Changing a minibinder against tRNA-specific adenosine deaminase

The target is tRNA-specific adenosine deaminase.

Target sequence: MHKEFTSKDYYFMELALKQAELAFEEDEVPVGAVLVSPEGEVIAEKRNQMLRLCDPTAHAEILALREGAKKLGNYRLLGCKLYVTLEPCAMCAYAMVLARIEELIYATSDPKTGACGSLYNLLQDSRLNHQVMIRKNLCADKSQAILKKFFQQKR

Starting binder sequence: MKELYEEALEAYLKMFADMLEDGASLSELDLENPSESFVDMYYWYVYQDYGDYGGYFDDELFDEELAEEYGERFAAELEELINQ

This is the structural model for those sequences.
Amino acid sequence: MHKEFTSKDYYFMELALKQAELAFEEDEVPVGAVLVSPEGEVIAEKRNQMLRLCDPTAHAEILALREGAKKLGNYRLLGCKLYVTLEPCAMCAYAMVLARIEELIYATSDPKTGACGSLYNLLQDSRLNHQVMIRKNLCADKSQAILKKFFQQKR
Amino acid sequence: MKELYEEALEAYLKMFADMLEDGASLSELDLENPSESFVDMYYWYVYQDYGDYGGYFDDELFDEELAEEYGERFAAELEELINQ
């Protein structure tokens, strides 16, 4: 258990992991995301749906940001935190900048496409109009296990 | 494609090194079968560039001898990282 994570952080990531499990069951790459309001309320729980929606941009993160914006009536998601089971790609990272969220928490790194620390860090680029705080490696082992199991069955 | 296996090996070793620097305990690492874990992660790694719509792979990207070789290398080098 990392010293910087609270019991609520684990609870929110566990919800995201449940969404990843649902994606797994639907034969989608098992990534889940949970958007939390500044007041600590869950406002969206989403998972990858690229195959189901026939949409290459239907990542868990994008779907969570869209639902959160609808529910709050504002495309600026100030003070919100996003919990994601896998390090976001460049598309999702920039969507978070556009949404002006406060913080990203992710479970495991994505060394191939990760844009929040692995390849580069779009969320902390000072040239952008907004920076997003990052915490990582929350429940990394659980997220890795789901991903490994998914690709093991594809062998 | 030996180059893809080498690329994936370096990438995943860096990921676990970063986890250790970030304070991950040994129980938070998947150490029960690191060779097999690497093969699974290799499929994950190549899927992002070479997988098709619907999750199909080009079987020519998988080589059993290279998978065994690089799985064993991953296990040995991960052990070195842990013991530093």

All structures and changes in binding described here are predictions, not measurements.

1. Modeling suggests that G55E lowers affinity for the target. Neither residue at this loop position makes a steady contact. Elsewhere, the binder's D30 gains a backbone hydrogen bond with target K148, while M41 stops packing against that lysine. The loop may need glycine's flexibility, but the contacts do not settle the cause. The starting design remains the parent sequence.

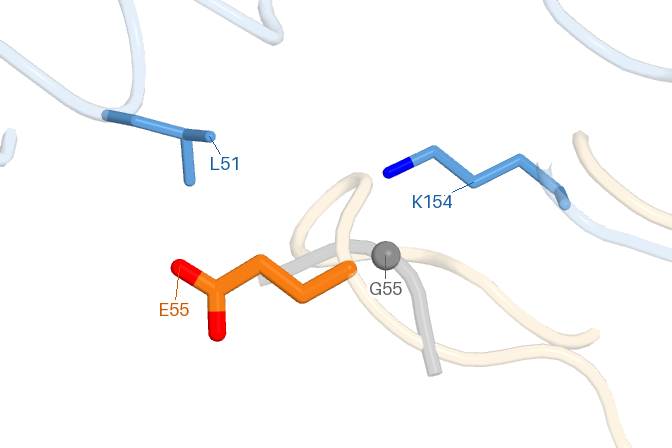
G55E near target L51 and K154, with the old side chain in gray, the new one in orange and target residues in blue. Here and below, any dashes link polar atoms that lie close in one sampled model; the text follows the consensus of the predictions, so the two can differ.

2. The predicted effect of D22W, E36R and D40E, in brief, is much weaker binding, with no reliable placement on the target. In the parent sequence, D22 in helix 1 hydrogen-bonds to target H2 and N137. In helix 3, E36 grazes target Q152, and D40 forms a salt bridge with target R155. Added bulk, reversed charge or a longer acid could each be responsible, and all are discarded.

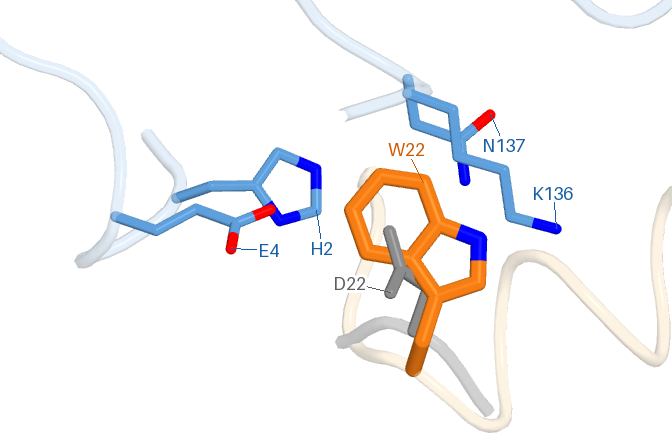
D22W laid onto the parent's pose, with target H2, E4, K136 and N137.

3. Binding after M41F, V46A and L66E is predicted to be stronger. Position 41 in helix 3 trades packing on target K148 for packing on P111, whose ring is a good partner for an aromatic side chain. The binder's Y12 leaves P111 and hydrogen-bonds to K148, M15 and W44 reach target Q144, and D40 loses its salt bridge. Positions 46 and 66 make no steady contact, so F41 is the likeliest contributor, though it is not tested alone. All three changes enter the parent sequence.

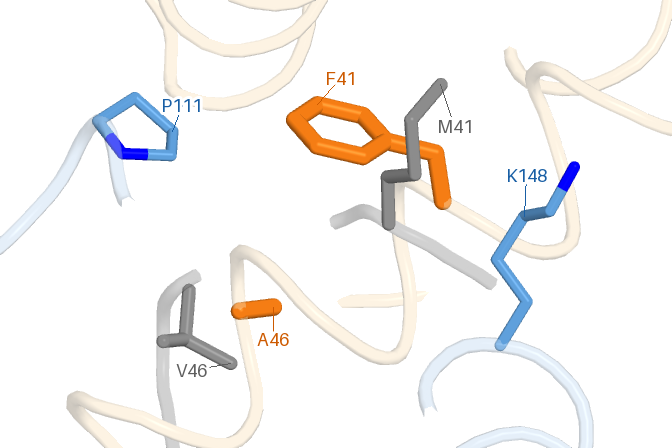
M41F and V46A, with target P111 and K148.

4. With D22Q and Y43N, the modeled binder loses much of its affinity and has no dependable pose. Glutamine removes the charge of D22, which lies against target K136. Asparagine removes the helix 3 ring that packs on target F151 and R155. Either loss could matter, and neither change is kept.

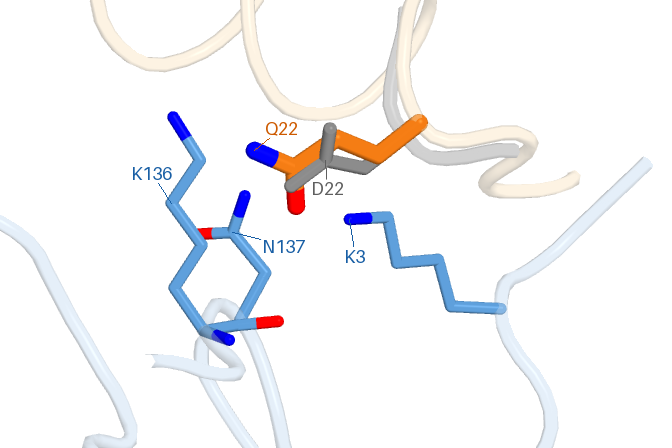
D22Q laid onto the parent's pose, with target K3, K136 and N137.

5. Taken together, A11L, W44R and Y45L are expected to be far worse, and no convincing complex emerges. The binder's A11 and Y45 both pack on target P111, while W44 in helix 3 lies against target Q144, L147, K148 and F151. Arginine would put a positive charge on this largely nonpolar patch, beside a lysine. That is a plausible cause, though the leucines may also fit poorly. The parent sequence stands.

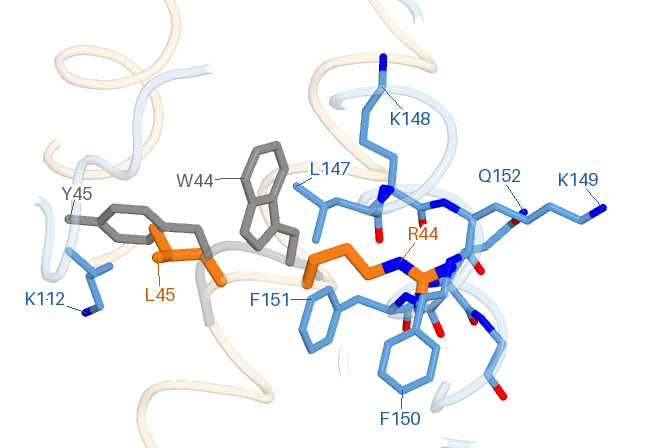
W44R and Y45L laid onto the parent's pose, with target K112 and L147 through Q153.

6. Binding after M15I and I82L is computed to be much weaker, and the pose becomes uncertain. M15 in helix 1 packs on target P111 and Q144, whereas I82 in helix 4 has no steady contact. Isoleucine branches close to the backbone and may lack methionine's flexible reach, although an effect of I82L on the fold cannot be excluded. Both are dropped.

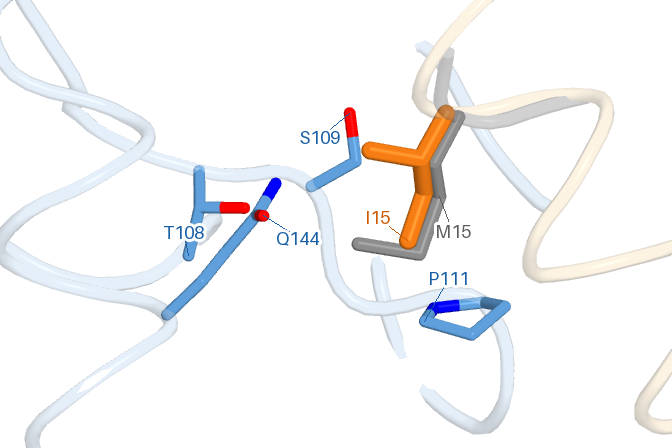
M15I laid onto the parent's pose, with target T108, S109, P111 and Q144.

7. Modeling indicates that Y45L, Y47H and Y53L sharply reduce affinity, leaving no trustworthy pose. In the parent sequence, Y45 packs on target P111 and K112, Y47 brushes target F151, and the loop residue Y53 rests on target L51. Replacing three tyrosines at once probably removes too much packing surface, and the variant is set aside.

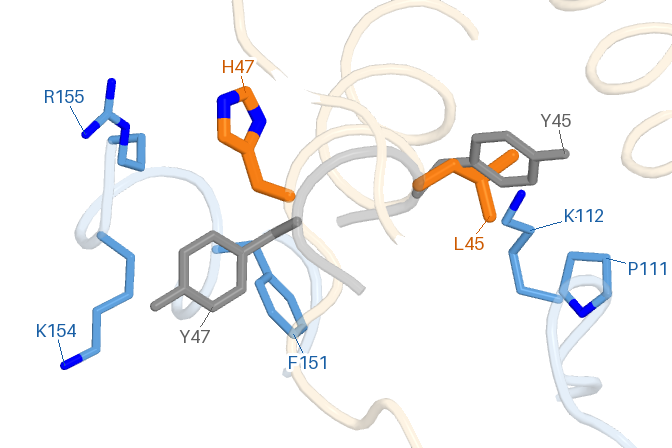
Y45L and Y47H, with target P111, K112, F151, K154 and R155.

8. The forecast for Y12F, D22N and Y43E, put simply, is far worse, again without a reliable complex. Y12 in helix 1 loses the hydroxyl available to hydrogen-bond to target K148, D22 loses its charge beside target K136, and Y43 loses its ring against target F151. Their separate costs are unknown, and none is retained.

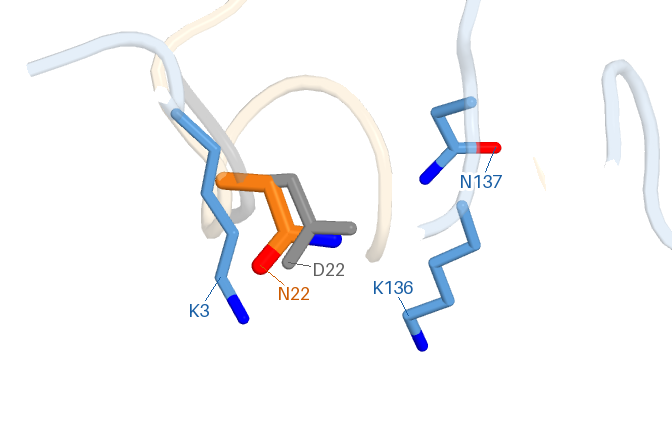
D22N laid onto the parent's pose, with target K3, K136 and N137.

9. Binding after M19N is predicted to be much weaker, with no well-defined pose. M19 in helix 1 packs on target N137 and A140. This single change suggests that the site needs a long nonpolar side chain, which a short polar amide cannot replace. Methionine stays.

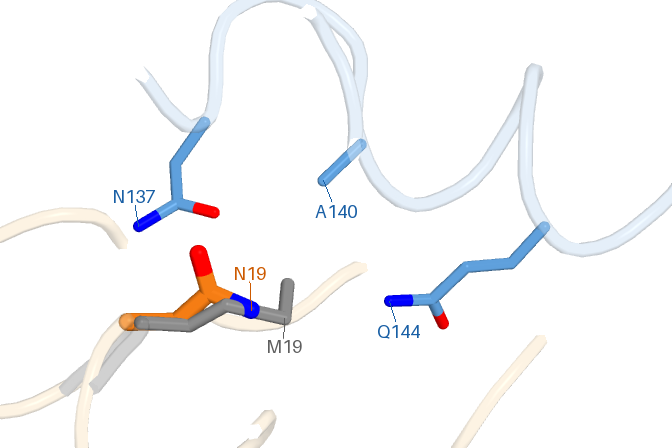
M19N laid onto the parent's pose, with target N137, A140 and Q144.

10. Upon Q48Y and Y56E, the modeled binder gains affinity. Tyrosine at position 48 in helix 3 preserves glutamine's hydrogen bond to target D110 and its packing on K112, and also reaches T113. A ring tipped with a hydroxyl seems suited to this partly polar loop. Binder Y53 gains contact with target V29, while contacts with target H2 and K154 lapse. Position 56 makes no steady contact but could act indirectly. Both changes join the parent sequence.

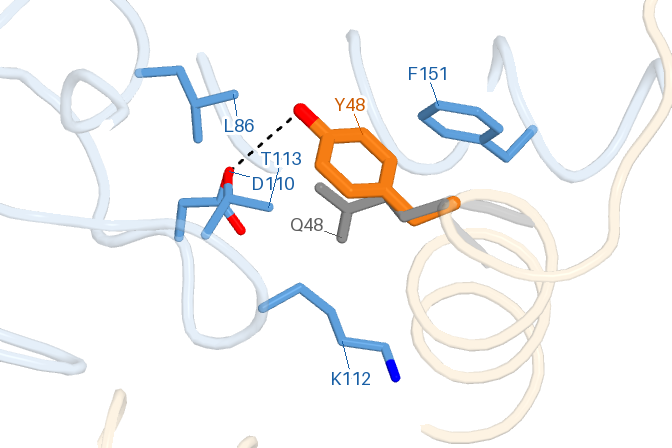
Q48Y, with target L86, D110, K112, T113 and F151.

11. In short, Y12I, D22F and W44Y are predicted to be far worse. I12 loses the hydrogen bond to target K148. F22 gives up a salt bridge with target K136 and packs on H2, F5 and N137. Y44 keeps only target F151 from tryptophan's broad patch. The binder shifts, drawing M15 and F41 off target P111. Its new contacts apparently cannot replace those lost, and the parent sequence is unchanged.

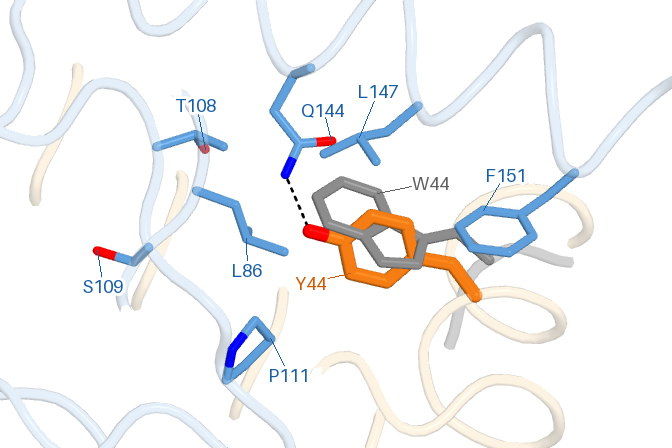
W44Y, with target L86, T108, S109, P111, Q144, L147 and F151.

12. Binding after Y45F is expected to be weaker. Phenylalanine packs on target P111 and K112 just as tyrosine does, so the contacts do not explain the decline. The missing hydroxyl evidently contributes something, and Y45 is retained.

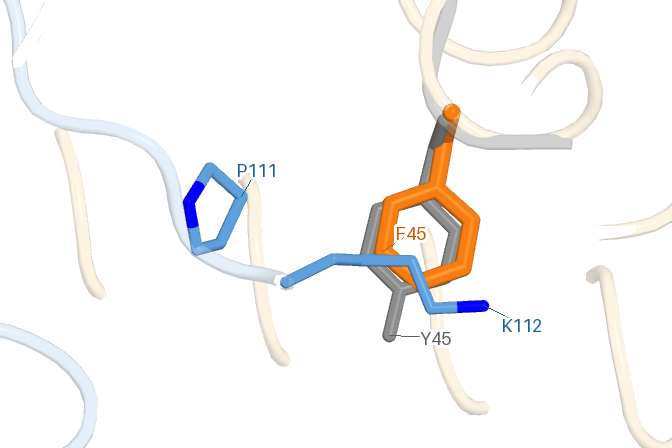
Y45F, with target P111 and K112.

13. Modeling suggests that M19S costs affinity. Serine only skims target N137 and A140, where methionine packs on A140, and the binder's neighboring D18 loses a salt bridge with target K136. As with asparagine, a short polar side chain appears unable to fill the site, though the penalty here is smaller. M19 remains.

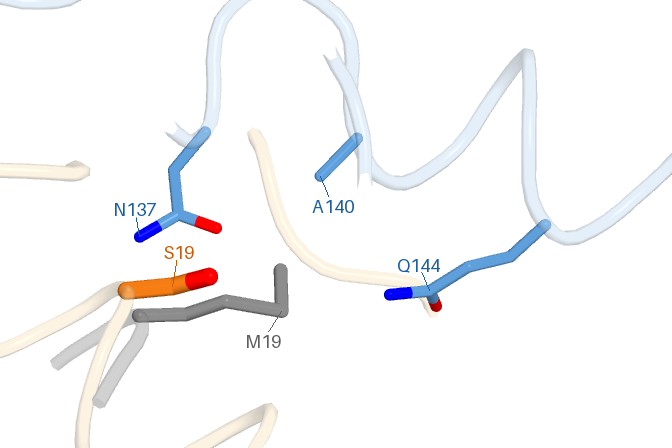
M19S, with target N137, A140 and Q144.

14. In a word, the prediction for L29E is better. Neither residue at this helix 2 position contacts the target steadily, and binder Y48 loses its packing on target T113, so the contacts offer no explanation. Glutamate might suit the solvent or the nearby target lysines better than leucine does. L29E becomes part of the parent sequence.

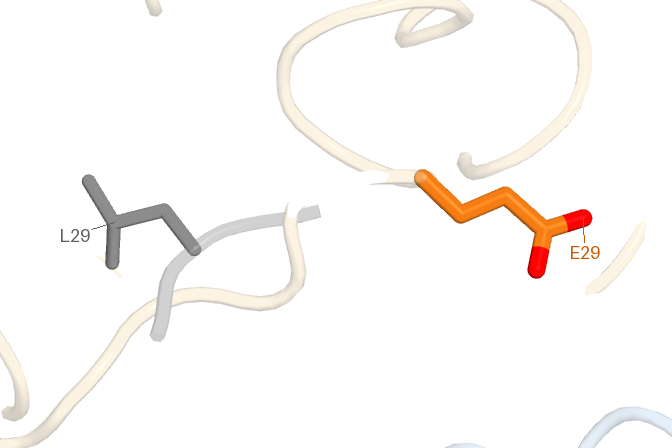
L29E, with the old binder laid onto the new pose and no target residue close enough to draw.

15. Binding after L4H, A11V and F41W is computed to be weaker. H4 in helix 1 loses a marginal contact with target K112. V11 and W41 both still pack on target P111, but binder Y45 leaves that proline and M15 leaves target Q144. Two larger side chains may crowd the space around P111. None of the three is carried forward.

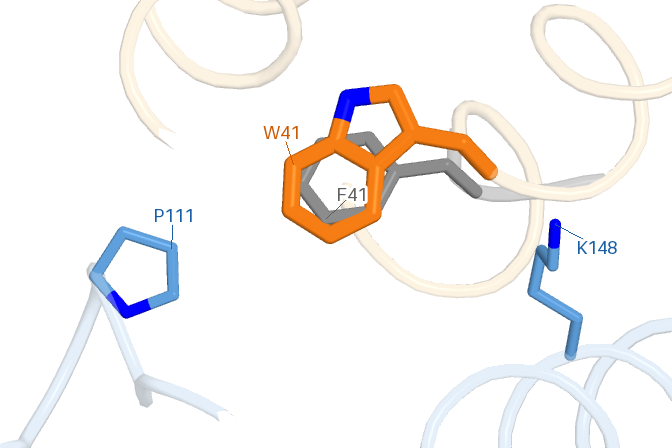
F41W, with target P111 and K148.

16. With G54V, the modeled binder retains about the same affinity. This loop position loses its faint contact with target L51. Binder Y48 moves from target K112 to V29 and L86, Y45 exchanges packing on K112 for a backbone hydrogen bond, and D49 loses its salt bridge with that lysine. Gains and losses seem to cancel, and the parent sequence keeps glycine.

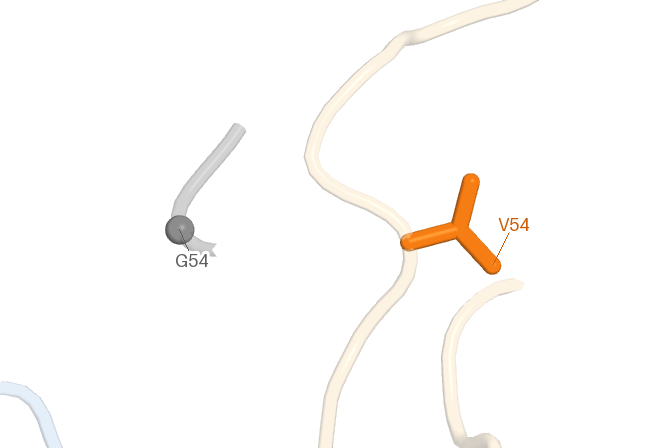
G54V, with the old binder laid onto the new pose and no target residue close enough to draw.

17. On balance, M15T, S27K and D49Y are predicted to be worse. T15 only brushes target P111 and Q144, echoing the concern about branching raised by M15I. K27, in a loop, packs on target A145. Y49 in helix 3 trades a salt bridge with target K112 for packing and a hydrogen bond to D110. Binder F41 and Y45 both leave P111, which may outweigh the new contacts. The changes are not adopted.

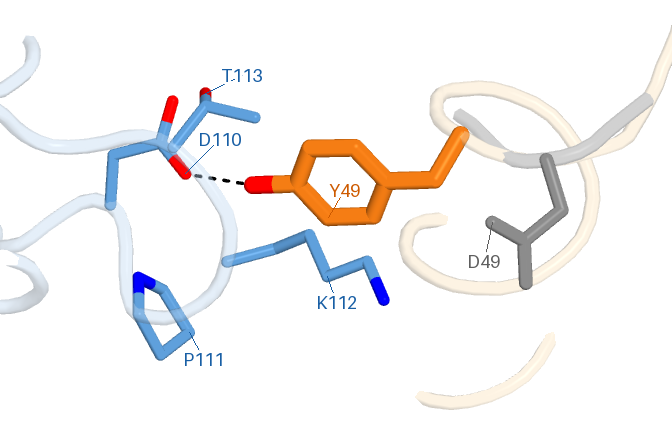
D49Y, with target D110, P111, K112 and T113.

18. Binding after E21F, F41E and Y47R is expected to be much weaker, with no credible pose. E21 in helix 1 only grazes target M1, but F41 and Y47 pack on target P111 and F151. Placing charges against these nonpolar rings is the likeliest cause, and the parent sequence stands.

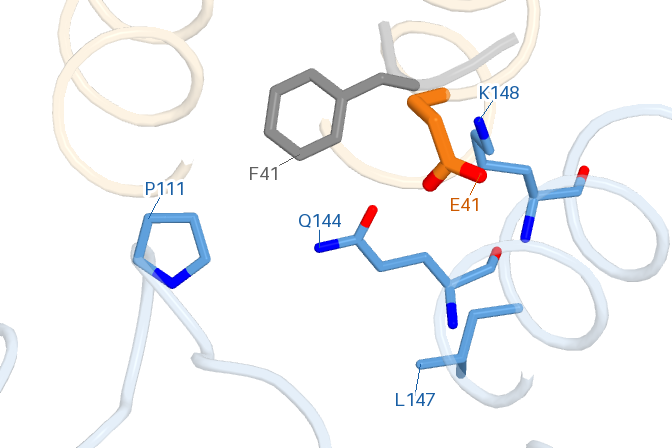
F41E laid onto the parent's pose, with target P111, Q144, L147 and K148.

The best design is the one from trial 14, carrying L29E, M41F, V46A, Q48Y, Y56E and L66E. It is predicted to bind far better than the starting design, with a confidently modeled interface.

Final binder sequence: MKELYEEALEAYLKMFADMLEDGASLSEEDLENPSESFVDFYYWYAYYDYGDYGGEFDDELFDEEEAEEYGERFAAELEELINQ

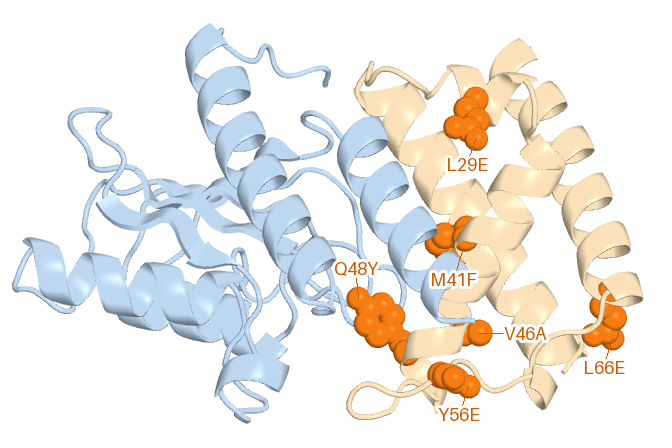
The final complex, with the target in pale blue, the binder in pale orange and side chains that differ from the start as orange spheres.

The predictions favor a binder whose helices 1 and 3 cover two neighboring target surfaces. Around target P111 and K112, they favor a small A11, a flexible M15, phenylalanine at 41 and tyrosines at 45 and 48. Along the target helix bearing A140, Q144, L147 and F151, they favor a long nonpolar M19, a broad W44 and aromatic rings at 43 and 47. Polar partners complete the interface: binder D22 for target K136 and N137, Y12 and D30 for K148, and D49 for K112.

The predictions disfavor short polar residues at binder position 19, loss of the Y45 hydroxyl and glutamate at 55, each tested alone. Less certainly, because the changes come in groups, they disfavor replacing D22 or W44, branching at 15, extra bulk around target P111, and charges in place of the interface's aromatic rings. Glutamate away from the contacts can help, as at 29, but its predicted benefit depends on the position.